Student: The target is a sodium:proton antiporter from Lactiplantibacillus, possibly one domain of it.

Target sequence: MGVNSMLSLGIRPGLIASHTIVINDALSYQIRLSKLRLGPDVYRLDIRATTTLGRLTVSHAHYHNFATAQQAFNHQRHQLESH

Starting binder: SAAAFFRILLAAGDIKAFVLRALNAIGGEEAEEEDEEAEERRIRRRFRENPEETKEKARKLAAETLKLMMKNRSKKQFEEAVKAVNDYIDKLLQ

In silico complex, binder last:
């Protein structure tokens, strides 16, 4: 039983998906979905704004189910794209 | 949409993060802290000697930044955002 077989059983920690929407030359948003190393099946959805003052985390949420986290990511992406 | 997103930024308490970034920019260096309360305490200490001058600089920088971010928003939305940010600046440096 190798370490590789255990790693292949689930989603690896780290960035799963991201999407960037440019509003204008002073404002863009990035939606990021990631899996945290803290505890089993913890996912984080971030929305970050890039501004002339730097990056701000505008919103974040945690999920304990990948399908729910992915659904939230897709929902936020569609909301921002339909502006 | 983008309008709802701006409301989330300003209505859900993210005014604090925006103001703290403006104040860090006034200080000449940005240091990101994971703990917003610790960052807030550091900023209060850093600007304790010149709170009124700091407030004025922060108000100007925040308004200029909001103007750029909110180019495609109504004048009323912009004025509401500026007021909310200014209220927080005044609260933070009192």

All structures and binding outcomes here are computed, not measured.

Does mutating the binder's arginine 21 to alanine and alanine 22 to isoleucine strengthen or weaken the complex?

Tutor: It is predicted to weaken it, so the starting binder remains our template, the best design so far. On binder helix 2, Arg21 hydrogen-bonds to the backbone of target Arg55 and lies against target Leu56, while Ala22 grazes target Leu53. Alanine cannot make that bond, a plausible cost, but the variant has no reliable pose to check.

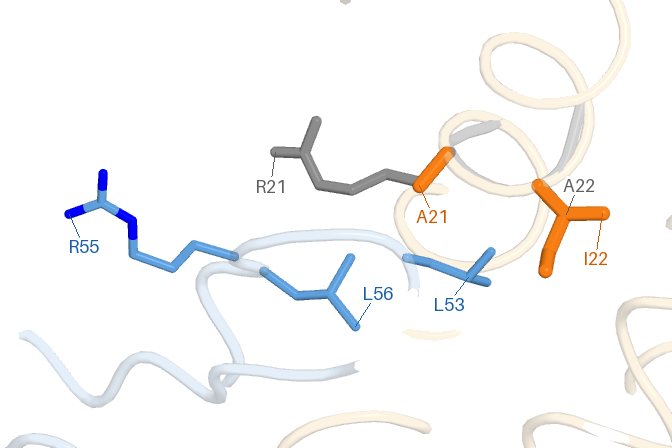
Arginine 21 to alanine and alanine 22 to isoleucine, overlaid on the template's pose, with old side chains gray, new ones orange, and target Leu53, Arg55 and Leu56 blue. These views use one predicted model apiece and draw its polar contacts as dashes; some don't hold up in repeat predictions, and the text doesn't count them.

Student: Describe how the variant with phenylalanine 18 to histidine and glutamate 32 to tyrosine binds.

Tutor: It is expected to bind more weakly than the template. Binder Phe18 rests on target Leu53 and Leu56, whereas the binder's loop residue Glu32 has no lasting contact. The new pose is uncertain, but polar histidine probably suits those leucines less well.

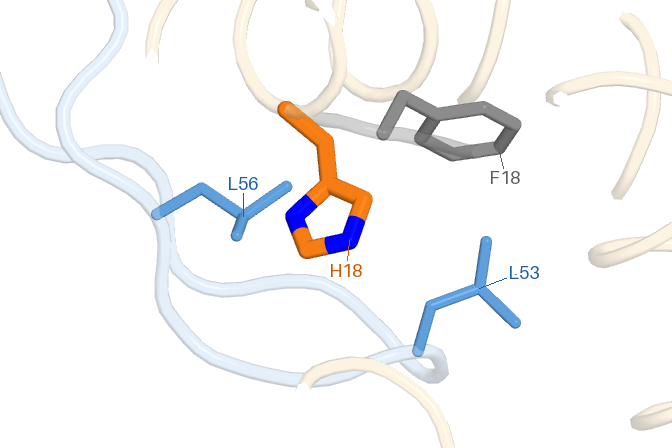
Phenylalanine 18 to histidine, beside target Leu53 and Leu56.

Student: How do leucine 9 to glutamine and lysine 71 to glutamate alter recognition of the target?

Tutor: Predicted recognition worsens. In the template, Leu9 on helix 1 touches target Val58, and Lys71 in a loop forms a salt bridge with target Asp25. No dependable pose emerges, but making a greasy contact polar or bringing two negative charges together could each hurt.

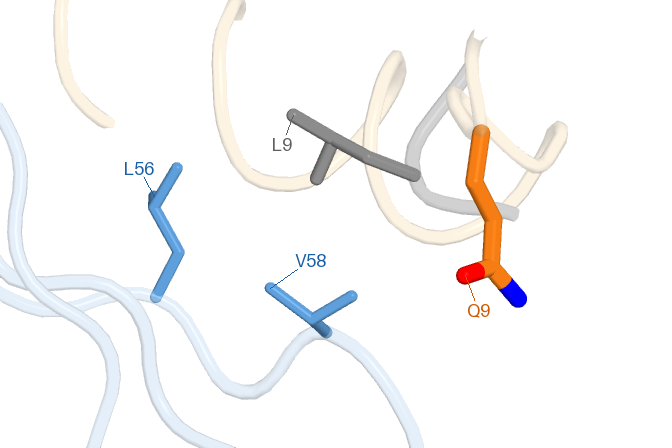
Leucine 9 to glutamine, overlaid on the template's pose near target Leu56 and Val58.

Student: In what direction, if any, would arginine 21 to glutamate and threonine 65 to isoleucine move binding?

Tutor: Downward, by prediction. Glutamate cannot donate the hydrogen bond that binder Arg21 gives the target backbone. Binder Thr65, on helix 4, sits against target Leu53, and without a trustworthy pose it is unclear whether isoleucine fits there.

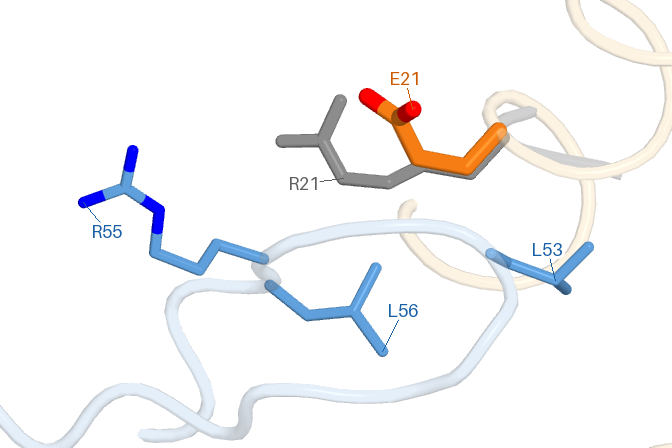
Arginine 21 to glutamate, overlaid on the template's pose near target Leu53, Arg55 and Leu56.

Student: What's the verdict on phenylalanine 5 to leucine with isoleucine 43 to alanine?

Tutor: Indifferent: no real change in computed binding, so the template stays. Binder Phe5 contacts target Tyr29 and Leu80, while Ile43 on binder helix 3 has no regular partner. The ring may be dispensable, though this variant's placement is unresolved.

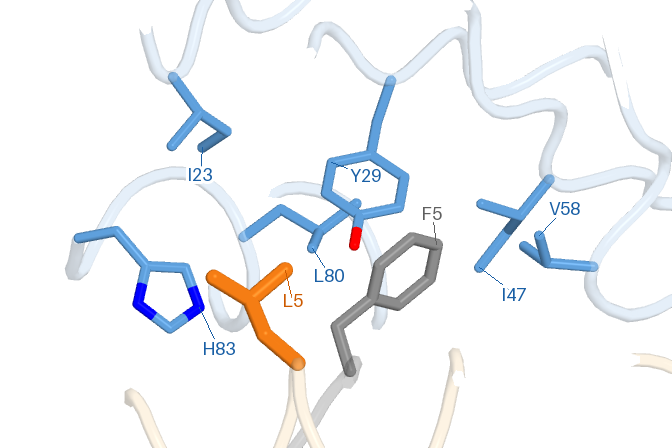
Phenylalanine 5 to leucine, among target residues including Tyr29, Val58 and Leu80.

Student: Where does phenylalanine 5 to leucine with leucine 68 to phenylalanine stand relative to the template?

Tutor: Behind it in predicted binding. Binder Leu68 only brushes target Asn24, Ala26 and Thr52. Since leucine at position 5 is tolerated in the previous variant, suspicion falls on the bulkier Phe68, although there is no firm pose to show crowding.

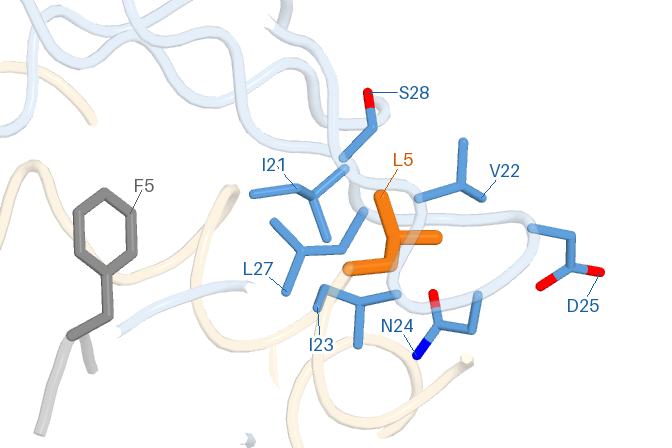
Phenylalanine 5 to leucine, overlaid on the template's pose, with target residues including Ile23, Asn24 and Leu27.

Student: Do alanine 17 to glycine and alanine 22 to serine strengthen or weaken the complex?

Tutor: They weaken the modelled complex. These binder alanines lightly touch target Leu56 and Leu53, respectively, which explains little, and the new pose is uncertain. Both replacements, especially glycine, favor helices less than alanine does, so helix 2 may lose stability.

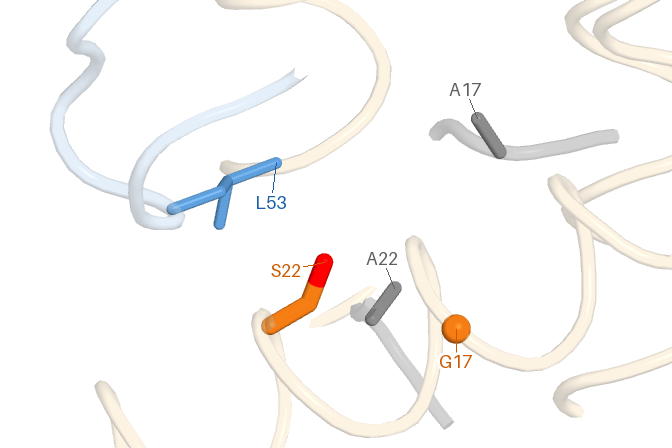
Alanine 17 to glycine and alanine 22 to serine, with target Leu53.

Student: Describe how the variant with phenylalanine 18 to tyrosine and leucine 61 to methionine binds.

Tutor: More weakly than the template, the prediction says. Binder Phe18 and Leu61 meet target Leu53 from helices 2 and 4. An added hydroxyl or a more flexible chain could disturb this nonpolar cluster, but no settled pose tells us which.

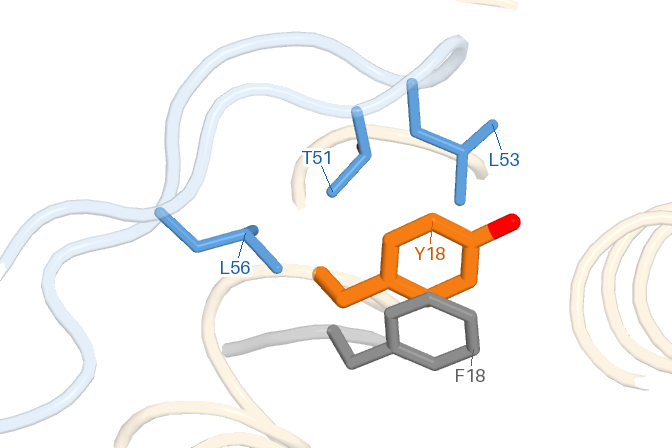
Phenylalanine 18 to tyrosine, overlaid on the template's pose near target Thr51, Leu53 and Leu56.

Student: How do phenylalanine 5 to arginine and phenylalanine 6 to methionine alter recognition?

Tutor: Predicted recognition is essentially unchanged, and the template stays. Binder position 5 loses target Tyr29 and Leu80, and position 6 loses its faint touch on that tyrosine. The binder shifts, however, and its Ile8 gains a backbone hydrogen bond to target Tyr29, which may compensate.

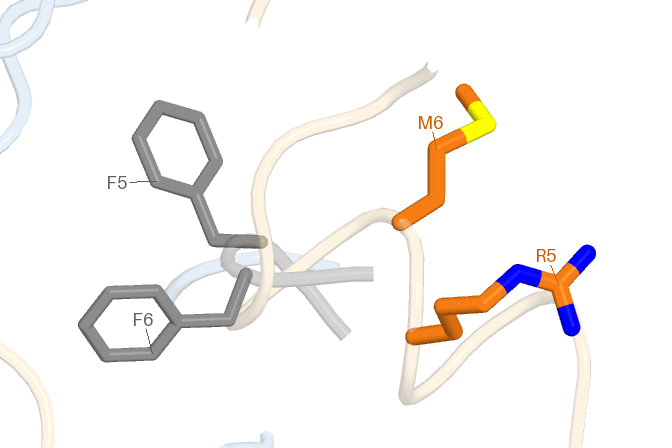
Phenylalanine 5 to arginine and phenylalanine 6 to methionine, with the old binder overlaid on the new pose and no target residue near enough to draw.

Student: Which way, if any, would glutamate 30 to methionine and lysine 71 to histidine move binding?

Tutor: Expected binding moves downward. The binder's loop residue Glu30 has no persistent contact, so the likelier cause is position 71, where a shorter, mostly neutral histidine would poorly replace the salt bridge to target Asp25. The variant cannot be placed reliably.

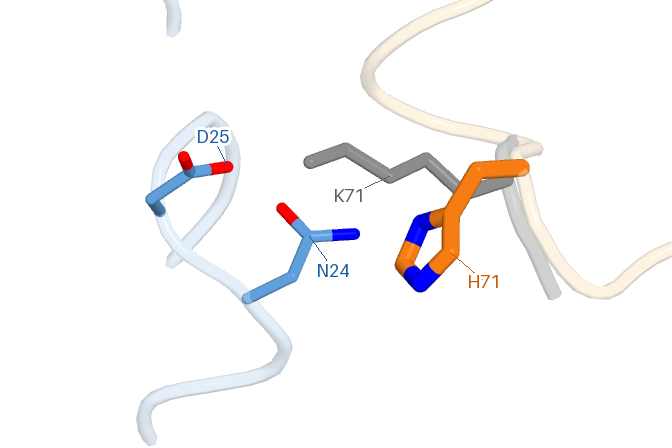
Lysine 71 to histidine, overlaid on the template's pose near target Asn24 and Asp25.

Student: What's the verdict on alanine 22 to serine with glutamate 30 to lysine?

Tutor: Indifferent: predicted binding is about the same, and neither is kept. Binder Ser22 skims target Leu53 as alanine does, Lys30 finds no stable partner, and binder Phe5 adds a contact with target Leu27. This tolerance points toward Gly17 and His71 as the trouble in the earlier pairs.

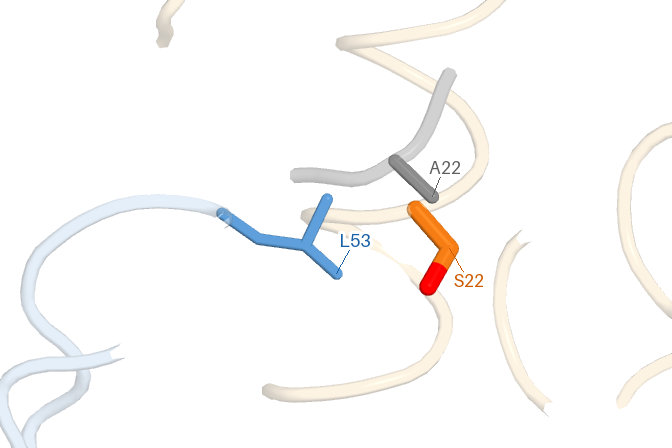
Alanine 22 to serine, beside target Leu53.

Student: Where does phenylalanine 5 to alanine with arginine 73 to phenylalanine stand relative to the template?

Tutor: Ahead in predicted binding, so it becomes the template. Binder position 5 trades its ring's packing for a backbone hydrogen bond to target Tyr29. In a binder loop, Phe73 settles against target Leu27, where arginine has no lasting contact. Binder Ile8 also reaches target Leu80, and binder Asn72 hydrogen-bonds to target Asn24. A smaller residue may let helix 1 reseat while the new ring covers nonpolar surface, but their contributions cannot be separated.

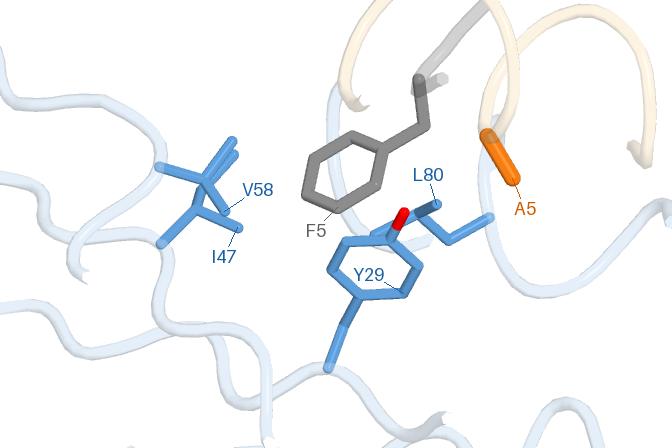
Phenylalanine 5 to alanine, with target Tyr29, Ile47, Val58 and Leu80.

Student: Do aspartate 14 to phenylalanine and alanine 17 to tryptophan strengthen or weaken the complex?

Tutor: They are predicted to strengthen it greatly, and both enter the template. On binder helix 2, Asp14 lies against target Val58, whereas Phe14 meets target Thr51 and Leu56. Binder Trp17 spreads over target Thr51 and Leu53 through Leu56, far beyond alanine's reach. Binder Phe18 and Arg21 give up target Leu56, and the arginine's hydrogen bond moves to the backbone of target Leu53. Removing a charge from this largely nonpolar patch and covering it with rings plausibly explains the gain.

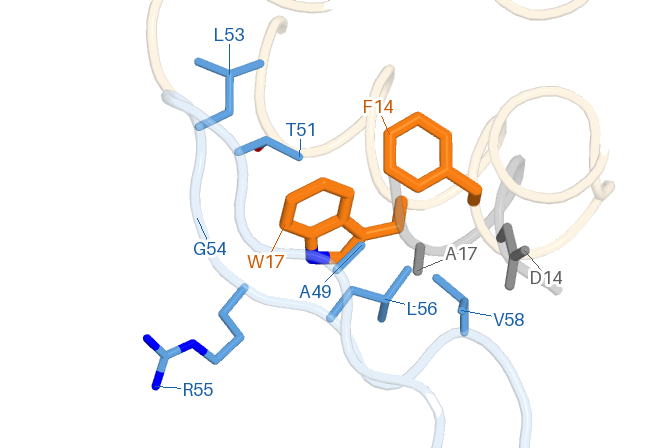
Aspartate 14 to phenylalanine and alanine 17 to tryptophan, with target residues including Thr51, Leu53, Leu56 and Val58.

Student: Describe how the variant with leucine 9 to phenylalanine and alanine 22 to isoleucine binds.

Tutor: Its computed binding is weaker than the template's. Binder Phe9 keeps leucine's contact with target Leu27, and Ile22 now presses on target Leu53. However, binder Phe14 loses target Thr51, Trp17 loses target Arg55, and Met69 swaps target Ala26 for Leu53. The extra bulk may nudge neighbors out of place.

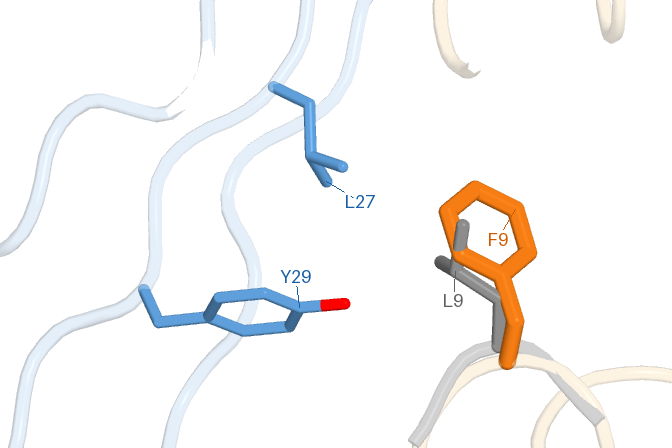
Leucine 9 to phenylalanine, beside target Leu27 and Tyr29.

Student: How do isoleucine 8 to alanine and tryptophan 17 to valine alter recognition?

Tutor: Modelled recognition worsens. Binder Ile8 spans target Tyr29, Val58 and Leu80, but alanine reaches only the last, and binder Val17 retains only target Leu56. Binder Ser1 and Ala5 also lose backbone hydrogen bonds to the target. The binder's Phe18 and Arg21 recover their earlier contacts, apparently too little to offset the losses.

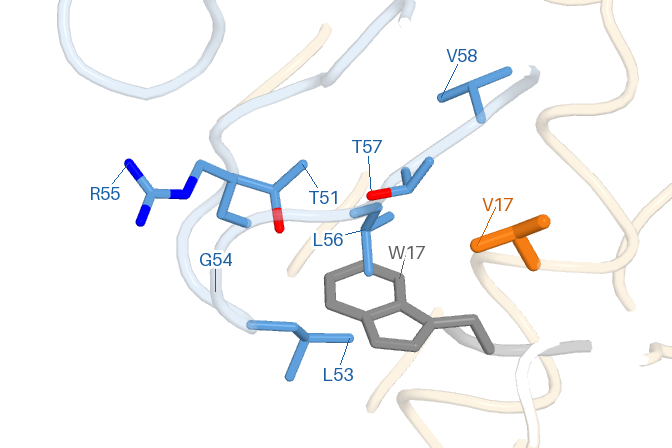
Tryptophan 17 to valine, with target residues including Thr51, Leu53 and Leu56.

Student: In what direction, if any, would alanine 11 to serine and tryptophan 17 to asparagine move binding?

Tutor: Upward, by prediction, and both are kept. Binder Asn17 exchanges tryptophan's broad packing for a hydrogen bond to the backbone of target Thr57. Ser11, in a binder loop, just reaches target Val58, where alanine has no steady contact. Binder Phe14 trades target Thr51 for Leu27, and helix 1 rearranges its packing. A well-placed polar group may serve as well as a large ring, though serine could contribute too.

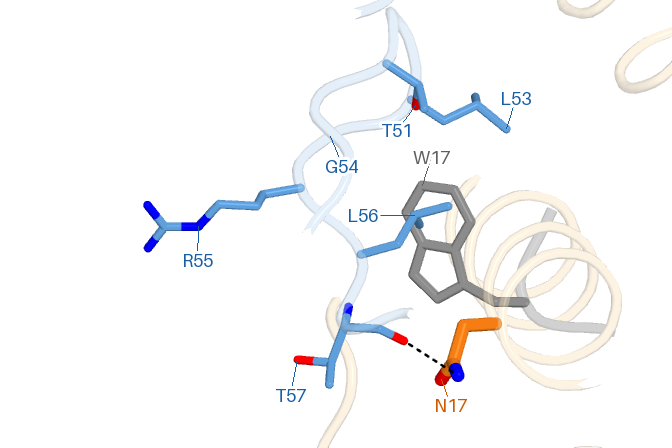
Tryptophan 17 to asparagine, with target residues including Leu53, Leu56 and Thr57.

Student: Which design ranks highest overall?

Tutor: This latest template, whose predicted binding is far better than the start's and whose modelled interface is confident. It carries Ala5, Ser11, Phe14, Asn17 and Phe73.

Final binder: SAAAAFRILLSAGFIKNFVLRALNAIGGEEAEEEDEEAEERRIRRRFRENPEETKEKARKLAAETLKLMMKNFSKKQFEEAVKAVNDYIDKLLQ

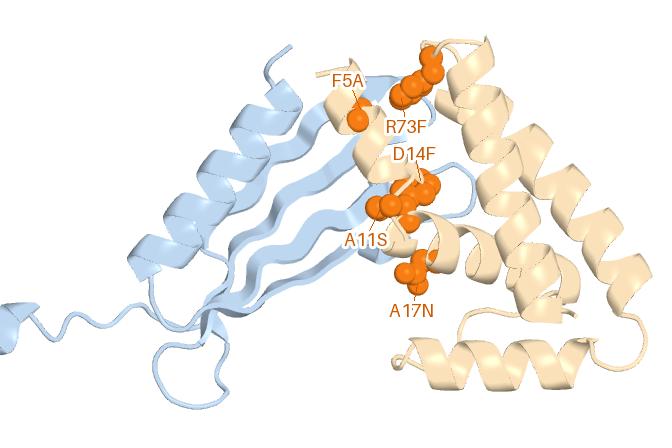
The whole final complex, with the target pale blue, the binder pale orange and side chains that differ from the start as orange spheres.

Student: What does this target want from a binder?

Tutor: The predictions favor a nonpolar center. Binder Ile8 covers target Tyr29, Val58 and Leu80, and an aromatic Phe14 contacts target Leu27, Tyr29, Ala49, Leu56 and Val58. Binder Phe18, Leu61 and Thr65 surround target Leu53, while Met69 meets target Ala26, Leu27 and Thr51, and Phe73 now rests on target Ile23.

Around that center, they favor polar anchors: binder Asn17 and Arg21 bonding to the target backbone at Thr57 and Arg55, Ser1 holding the end of the target chain, Asn72 bonding to target Asn24, and a positive Lys71 facing target Asp25. Binder position 5 can be small.

They disfavor variants that remove the binder's positive charge at 21 or 71, add polarity at 9 or 18, shrink 8, put glycine at 17, or add bulk at 9, 22 or 68. Because the mutations come in pairs, each of these single-position preferences remains an inference.